# Substitutions in a minibinder against ribosome-binding factor A

The surface to be covered on ribosome-binding factor A from Bacteroidota has three parts. An N-terminal helix offers a glutamine and several positive charges, a strand crosses the middle, and a loop leads into a C-terminal helix lined with isoleucine and leucine.

Target sequence: METIKQQRVASVIKRALSEIFVNEAKEWFGDAMITVTVVRVTADLKLAKVYLSIYGIADKNEVLKEIQILKPQIKNLMVQKIRHQLRWMPDLQFFIDDSLDYIEKIDNILNK

The starting binder has 80 residues in two helices: SENEEMIEELIALISQLIEYINYYDDMAEEYEAALEEMDEDDEDYEDFELEAKFYANQKKFFEKFERKLRRELDKRLAAQ

Co-folded model of the target and the binder:
């Protein structure tokens, strides 16, 4: 039950954040494209760990820093989207998923 | 040497891919286990199916690259 409950919360958060980033990223970050790849929720349901793939010309660490500054606004938008699906809102912690950078490097090696 | 440098780079990349493969495998398995316990008319069932499929496809995607890198590594080791 609690494992499925963590997954339900994670799924709701992933969908909500994906919509927020699609709608807001141009205003907040310009040409950077932000994709939510994984959301993990702690067993007590108080923290969501959010992994982001950042694509574009922007410095990933600067975009992540800006996302941390914008966290109160992101949480407010998220509350508006999901208040009927969750009884309480977990806090958010953001991480970079840089897996596509490795794929690009691998393609260069394998194709010369 | 150039070959020794490439071998070291291949080993590092394979190690990183294995970490992503294991991560996505764990995510896929968790959602697949949840689906086995959910009723098909659960309001979240379709979303869980999409999550399970997404993570399984990510695992397969990285496994494809890991196999390609392993073949290149074996080739370079044989040339040593």
């Amino acid at each position: 039950m609690e494992t499925i409950k963590q997954q339900r919360v994670a799924s709701v958060i992933k969908r909500a954040l994906s919509e927020i980033f699609v709608n807001e990223a141009k205003e907040w970050f310009g040409d950077a494209m932000i994709t939510v790849t994984v959301v993990r929720v702690t067993a007590d349901l108080k923290l969501a760990k959010v992994y982001l793939s950042i694509y574009g010309i922007a410095d990933k660490n600067e975009v992540l820093k800006e996302i941390q500054i914008l966290k109160p606004q992101i949480k407010n938008l998220m509350v508006q989207k999901i208040r009927h699906q969750l009884r309480w809102m977990p806090d958010l912690q953001f991480f970079i998923d840089d897996s596509l950078d490795y794929i690009e490097k691998i393609d260069n090696i394998l194709n010369k | 040497s150039e070959n020794e440098e490439m071998i070291e780079e291949l080993i590092a990349l394979i190690s990183q891919l294995i970490e992503y493969i294991n991560y996505y495998d764990d995510m896929a398995e968790e959602y697949e286990a949840a689906l086995e316990e959910m009723d098909e008319d659960d309001e979240d069932y379709e979303d869980f199916e999409l999550e399970a499929k997404f993570y399984a496809n990510q695992k397969k995607f990285f496994e494809k690259f890991e196999r390609k890198l392993r073949r290149e590594l074996d080739k370079r080791l044989a040339a040593q």

Binder Asp42, Asp44, Asp47 and Glu51 form salt bridges with target Arg8, Arg15 and Lys14. At the other end, binder Phe61, Phe62, Phe65 and Leu69 cover target Ile103, Ile106 and Leu110.

Every structure and effect described here comes from computation, not measurement. Each mutant is compared with the parent sequence, meaning the best design so far, and all substitutions are in the binder.

## Tyr23Met/Asp25Glu

Tyr23Met/Asp25Glu ranks about level with the parent sequence and is not kept. Tyrosine rests against target Val38, whereas methionine only grazes it, so that contact appears dispensable here. Neither acid at position 25 holds on to the target.

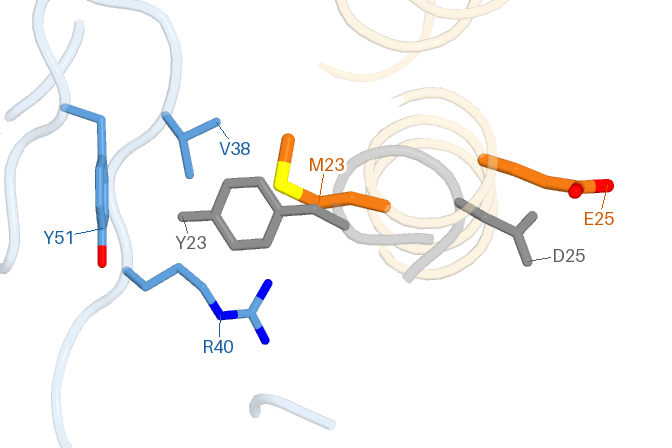
Tyr23Met/Asp25Glu near target Val38 and Arg40, with old side chains gray, new ones orange and target residues blue. Here and below, any dashes link polar atoms that lie close in one sampled model; the text counts only contacts that most of the models share.

## Glu30Ser/Ala34Ser

Glu30Ser/Ala34Ser comes out ahead in the prediction and becomes the parent sequence. Position 30 gives up a salt bridge with target Arg40, but both serines hydrogen-bond to target Gln7, and position 34 still meets target Ile4. Small hydroxyl groups plausibly suit the glutamine's amide, which both donates and accepts hydrogen bonds.

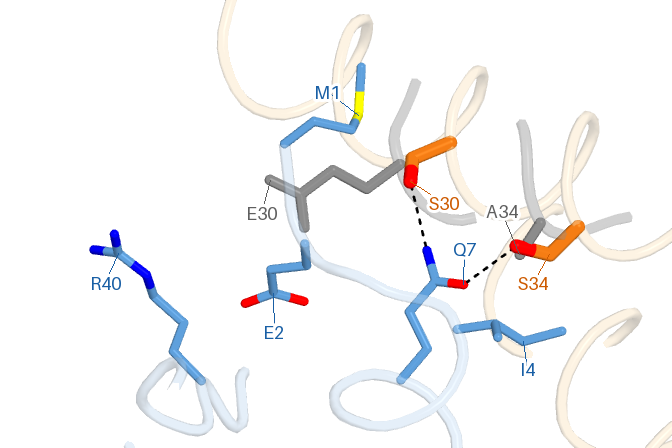
Glu30Ser/Ala34Ser with target Ile4, Gln7 and Arg40.

## Ser30Asn/Ser34Asp/Glu51Lys

Ser30Asn/Ser34Asp/Glu51Lys ranks far lower. The binder cannot be placed reliably, so its new contacts are unknown. Both serines that bonded to target Gln7 are gone, and a positive charge replaces the acid paired with target Lys14. Either change could contribute.

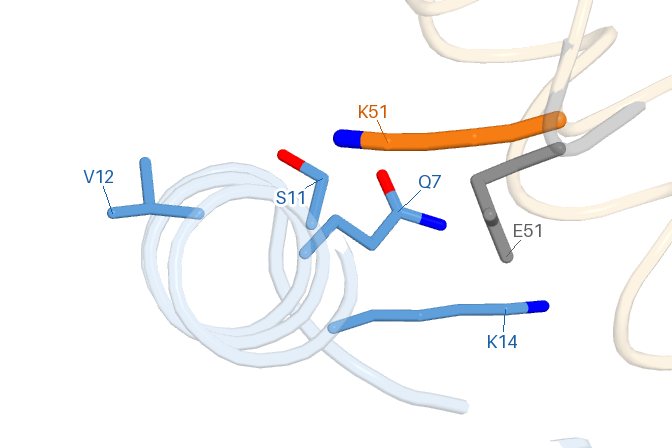
Glu51Lys overlaid on the parent's pose, near target Ser11 and Lys14.

## Gln16Pro/Gln58Arg

Gln16Pro/Gln58Arg is predicted to improve binding, and both substitutions are carried forward. Where Gln58 had no lasting partner, arginine reaches three target residues: Asp97 through a salt bridge, Ser99 through a hydrogen bond and Leu100 through packing. Proline, usually awkward within a helix, stays against target Tyr102, which gains a hydrogen bond to the backbone of binder Leu13. Both sites may help.

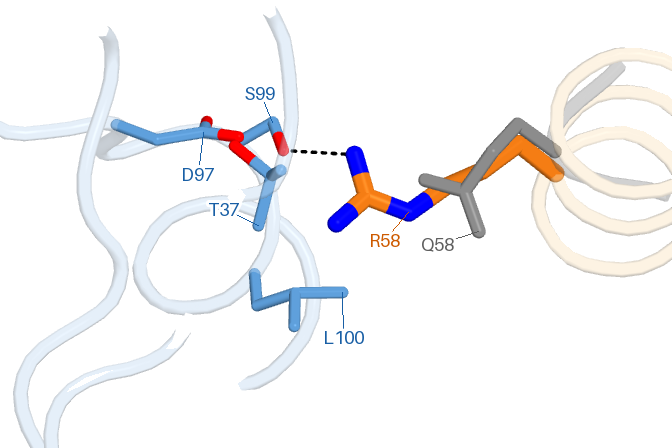
Gln58Arg beside target Asp97, Ser99 and Leu100.

## Pro16Val/Arg58Asp

With Pro16Val/Arg58Asp, the design ranks worse. Valine still touches target Tyr102, but that ring's bond to the binder backbone disappears. Aspartate loses all of the arginine's contacts, probably because it is short and carries the same charge as target Asp97.

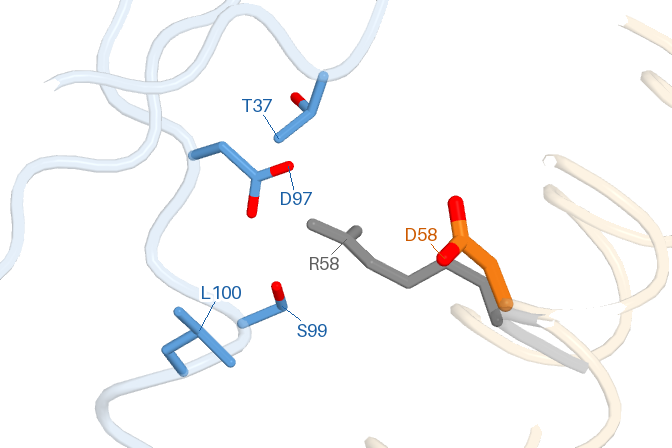
Arg58Asp with target Asp97, Ser99 and Leu100.

## Pro16Gln/Ser34Ala/Arg58Phe

Pro16Gln/Ser34Ala/Arg58Phe falls far behind in the prediction. Phenylalanine lies against target Thr37 and Leu100 but cannot reproduce arginine's polar bonds. The other two substitutions restore starting residues, and hydrogen bonds to target Gln7 and Tyr102 vanish. These losses may add up.

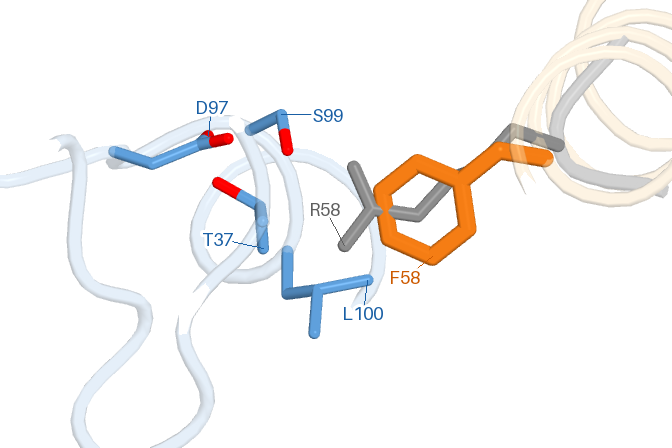
Arg58Phe near target Thr37, Asp97 and Leu100.

## Asp47Ser/Arg58His

Asp47Ser/Arg58His is predicted to impair binding. Serine trades a salt bridge with target Arg15 for hydrogen bonds to that residue and target Ser11, while histidine finds no stable contact. Losing two charge pairs is a likely cause.

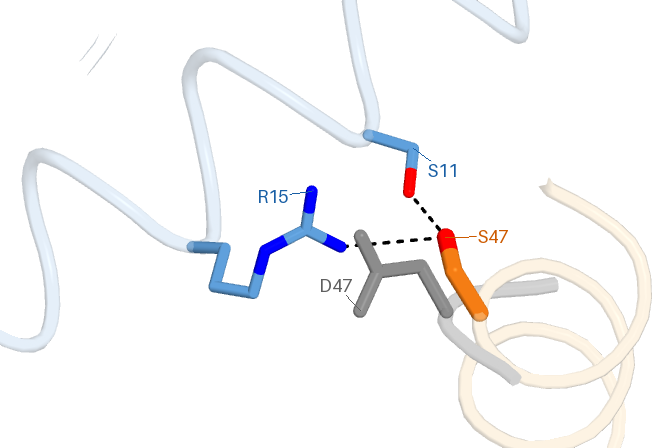
Asp47Ser beside target Ser11 and Arg15.

## Leu17Val/Glu72Lys

The Leu17Val/Glu72Lys mutant ranks lower. Leucine fits against target Tyr102 and Ile106, while the shorter valine only brushes Ile106. Lysine stays on target Leu110 and adds hydrogen bonds to the target backbone at Ile109 and Lys112, yet the pair brings no net benefit.

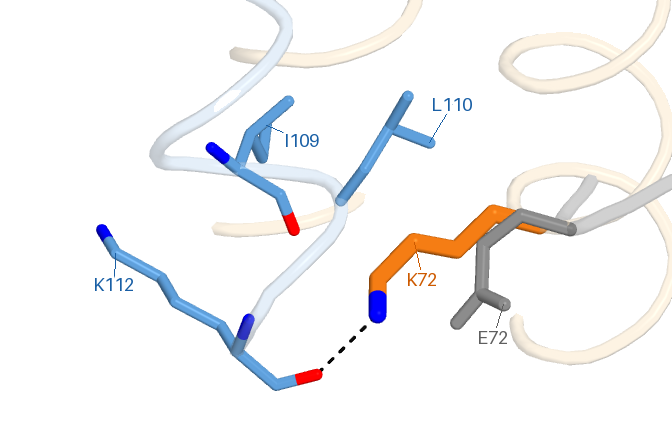
Glu72Lys with target Ile109, Leu110 and Lys112.

## Glu9Met/Leu69Lys

Glu9Met/Leu69Lys comes out behind in the prediction. Methionine makes fuller contact with target Ile109 than glutamate did, and lysine keeps leucine's partners while pairing with target Asp107. However, binder Lys68 and Glu72 leave target Leu110, and a charge may be costly in this nonpolar patch.

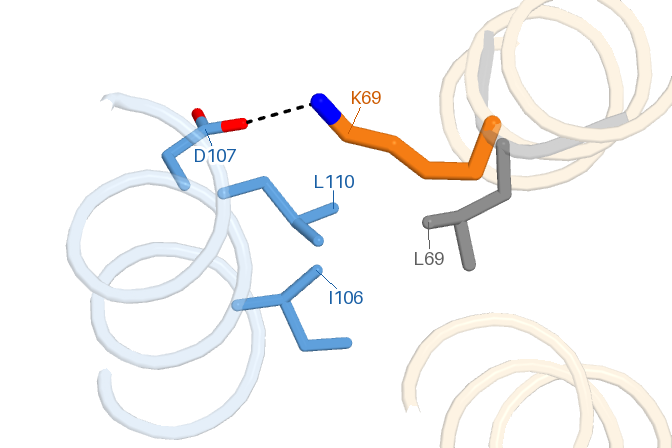
Leu69Lys near target Ile106, Asp107 and Leu110.

## Arg58Asn/Phe62Tyr

Arg58Asn/Phe62Tyr ranks worse than the parent sequence. Tyrosine keeps target Ile103 and hydrogen-bonds to target Ser99, but asparagine retains none of arginine's contacts. Neither position now covers target Leu100 or pairs with target Asp97, which may explain the drop.

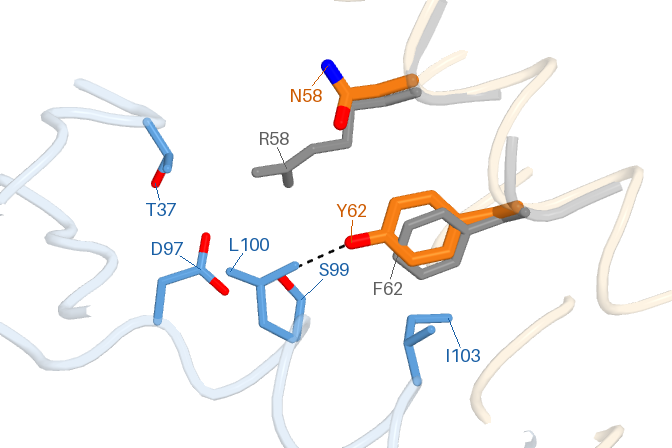
Arg58Asn/Phe62Tyr with target Asp97, Ser99, Leu100 and Ile103.

## Leu17Val/Tyr23Phe/Asp44Phe

Leu17Val/Tyr23Phe/Asp44Phe ranks higher and becomes the parent sequence. Phe44 exchanges a salt bridge with target Arg8 for packing against that arginine and target Val12. Phe23 settles onto target Val38, which tyrosine had only skimmed in the previous parent. Val17 loosens its contacts, as it did in an earlier losing mutant, so the phenylalanines are the likelier contributors, though neither is tested alone.

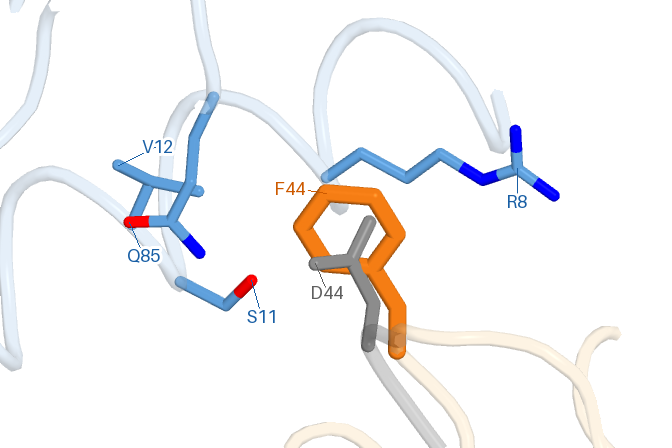
Asp44Phe beside target Arg8 and Val12.

## Met6Tyr/Asp26Ser

Met6Tyr/Asp26Ser leaves the ranking essentially unchanged, and the parent sequence stays. Tyrosine keeps methionine's contact with target Ile109 and adds a hydrogen bond to its backbone, while serine lets go of target Met1. The effects may cancel, or both may be small.

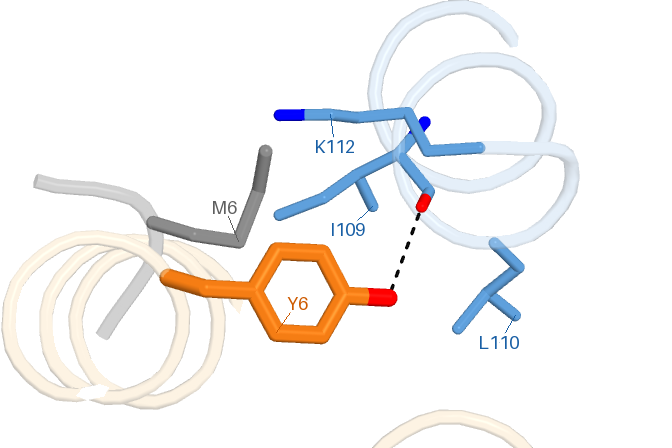
Met6Tyr near target Ile109, Leu110 and Lys112.

## Glu9Leu/Lys68Arg

Glu9Leu/Lys68Arg is predicted to impair binding sharply. Leucine leans on target Ile109, which glutamate hardly reached, and arginine adds a salt bridge with target Asp107 while staying on target Leu110. Binder Leu10 loses target Ile109, but the contacts do not explain so large a fall.

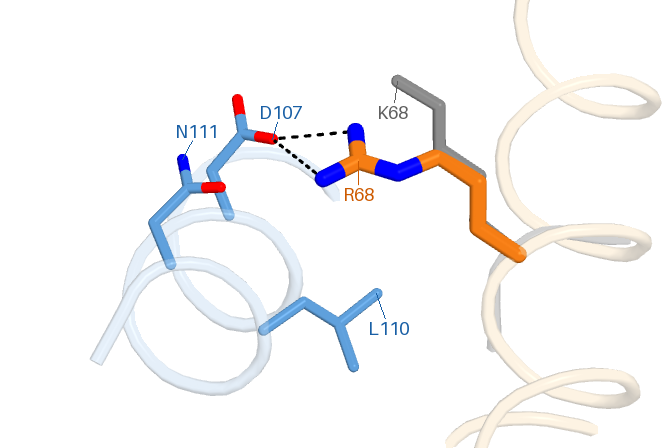
Lys68Arg with target Asp107 and Leu110.

## Ala12Glu/Phe65Thr/Lys68Arg

The prediction puts Ala12Glu/Phe65Thr/Lys68Arg behind the parent sequence. Position 12, previously out of contact, just reaches target Tyr102, and arginine again pairs with target Asp107. Threonine still meets target Ile103 and Ile106, but a small polar side chain probably shields them less well than an aromatic ring.

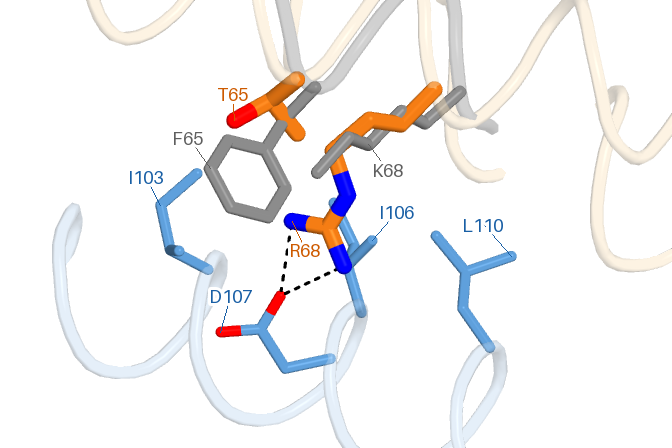
Phe65Thr/Lys68Arg beside target Ile103, Ile106, Asp107 and Leu110.

## Met6Tyr/Leu50Gly/Phe61Leu

Met6Tyr/Leu50Gly/Phe61Leu ranks lower. Tyrosine repeats the bond to target Ile109 seen in a neutral mutant, which casts suspicion on the other two substitutions. Leu61 scarcely reaches target Ile103, where phenylalanine packed. Position 50 has no regular target partner either way, but glycine may destabilize its helix.

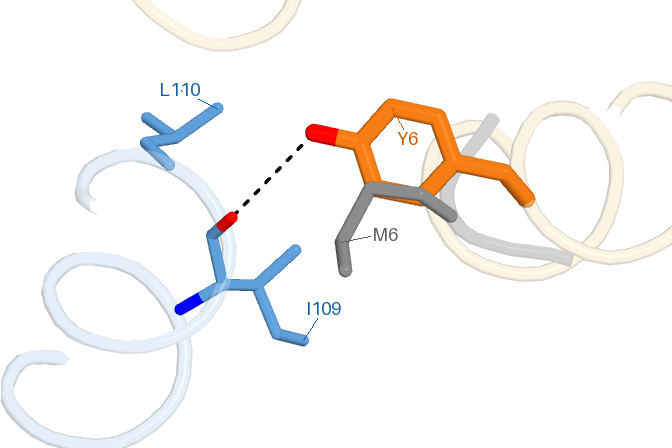
Met6Tyr with target Ile109 and Leu110.

## Glu9Leu/Glu49Gln

Glu9Leu/Glu49Gln ranks far worse. Leu9 again gains contact with target Ile109 as binder Leu10 loses it, while position 49 remains outside the interface. Two steep falls now share Glu9Leu, which implicates it, although the mechanism is unclear.

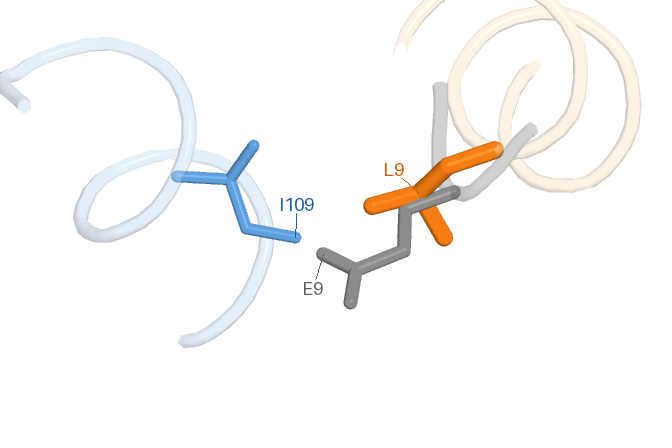
Glu9Leu beside target Ile109.

## The resulting design and what the target wants

The best design is the Leu17Val/Tyr23Phe/Asp44Phe mutant, which inherits Glu30Ser/Ala34Ser and Gln16Pro/Gln58Arg. It ranks far better than the start, and its interface is predicted with confidence.

Final sequence: SENEEMIEELIALISPVIEYINFYDDMAESYEASLEEMDEDDEFYEDFELEAKFYANRKKFFEKFERKLRRELDKRLAAQ

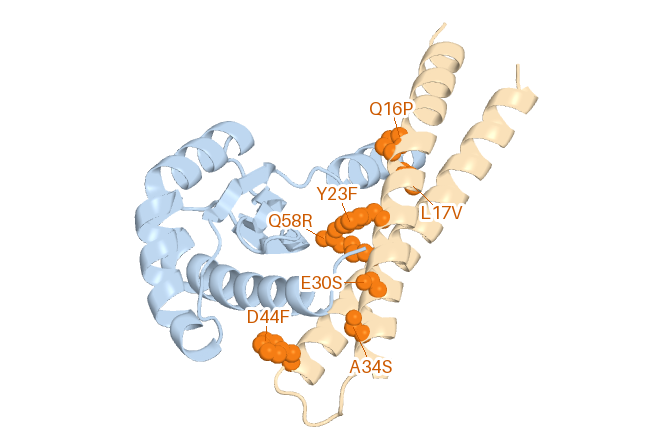
The final complex, with the target pale blue, the binder pale orange and side chains that differ from the start as orange spheres.

Along the target's N-terminal helix, the predictions favor small hydrogen-bonding residues at binder positions 30 and 34 for target Gln7, and acids at 47 and 51 for target Arg15 and Lys14. Phenylalanine fits at binder 44, over target Arg8 and Val12, and at binder 23, against target Val38 on the strand.

At binder position 58, they favor arginine: mutants carrying aspartate, phenylalanine, histidine or asparagine all rank lower. Its long polar reach may matter more than its charge, since the final design keeps the bond to target Ser99 without a steady salt bridge to target Asp97.

On the target's C-terminal helix, the favored design sets binder Pro16 against target Tyr102, aromatic rings at binder 61, 62 and 65 around target Ile103, and binder Leu69 on target Ile106. The predictions argue against shrinking the rings at 61 and 65, putting a charge at 69 or making binder Glu9 hydrophobic. Because every mutant combines substitutions, these preferences for single positions remain inferences.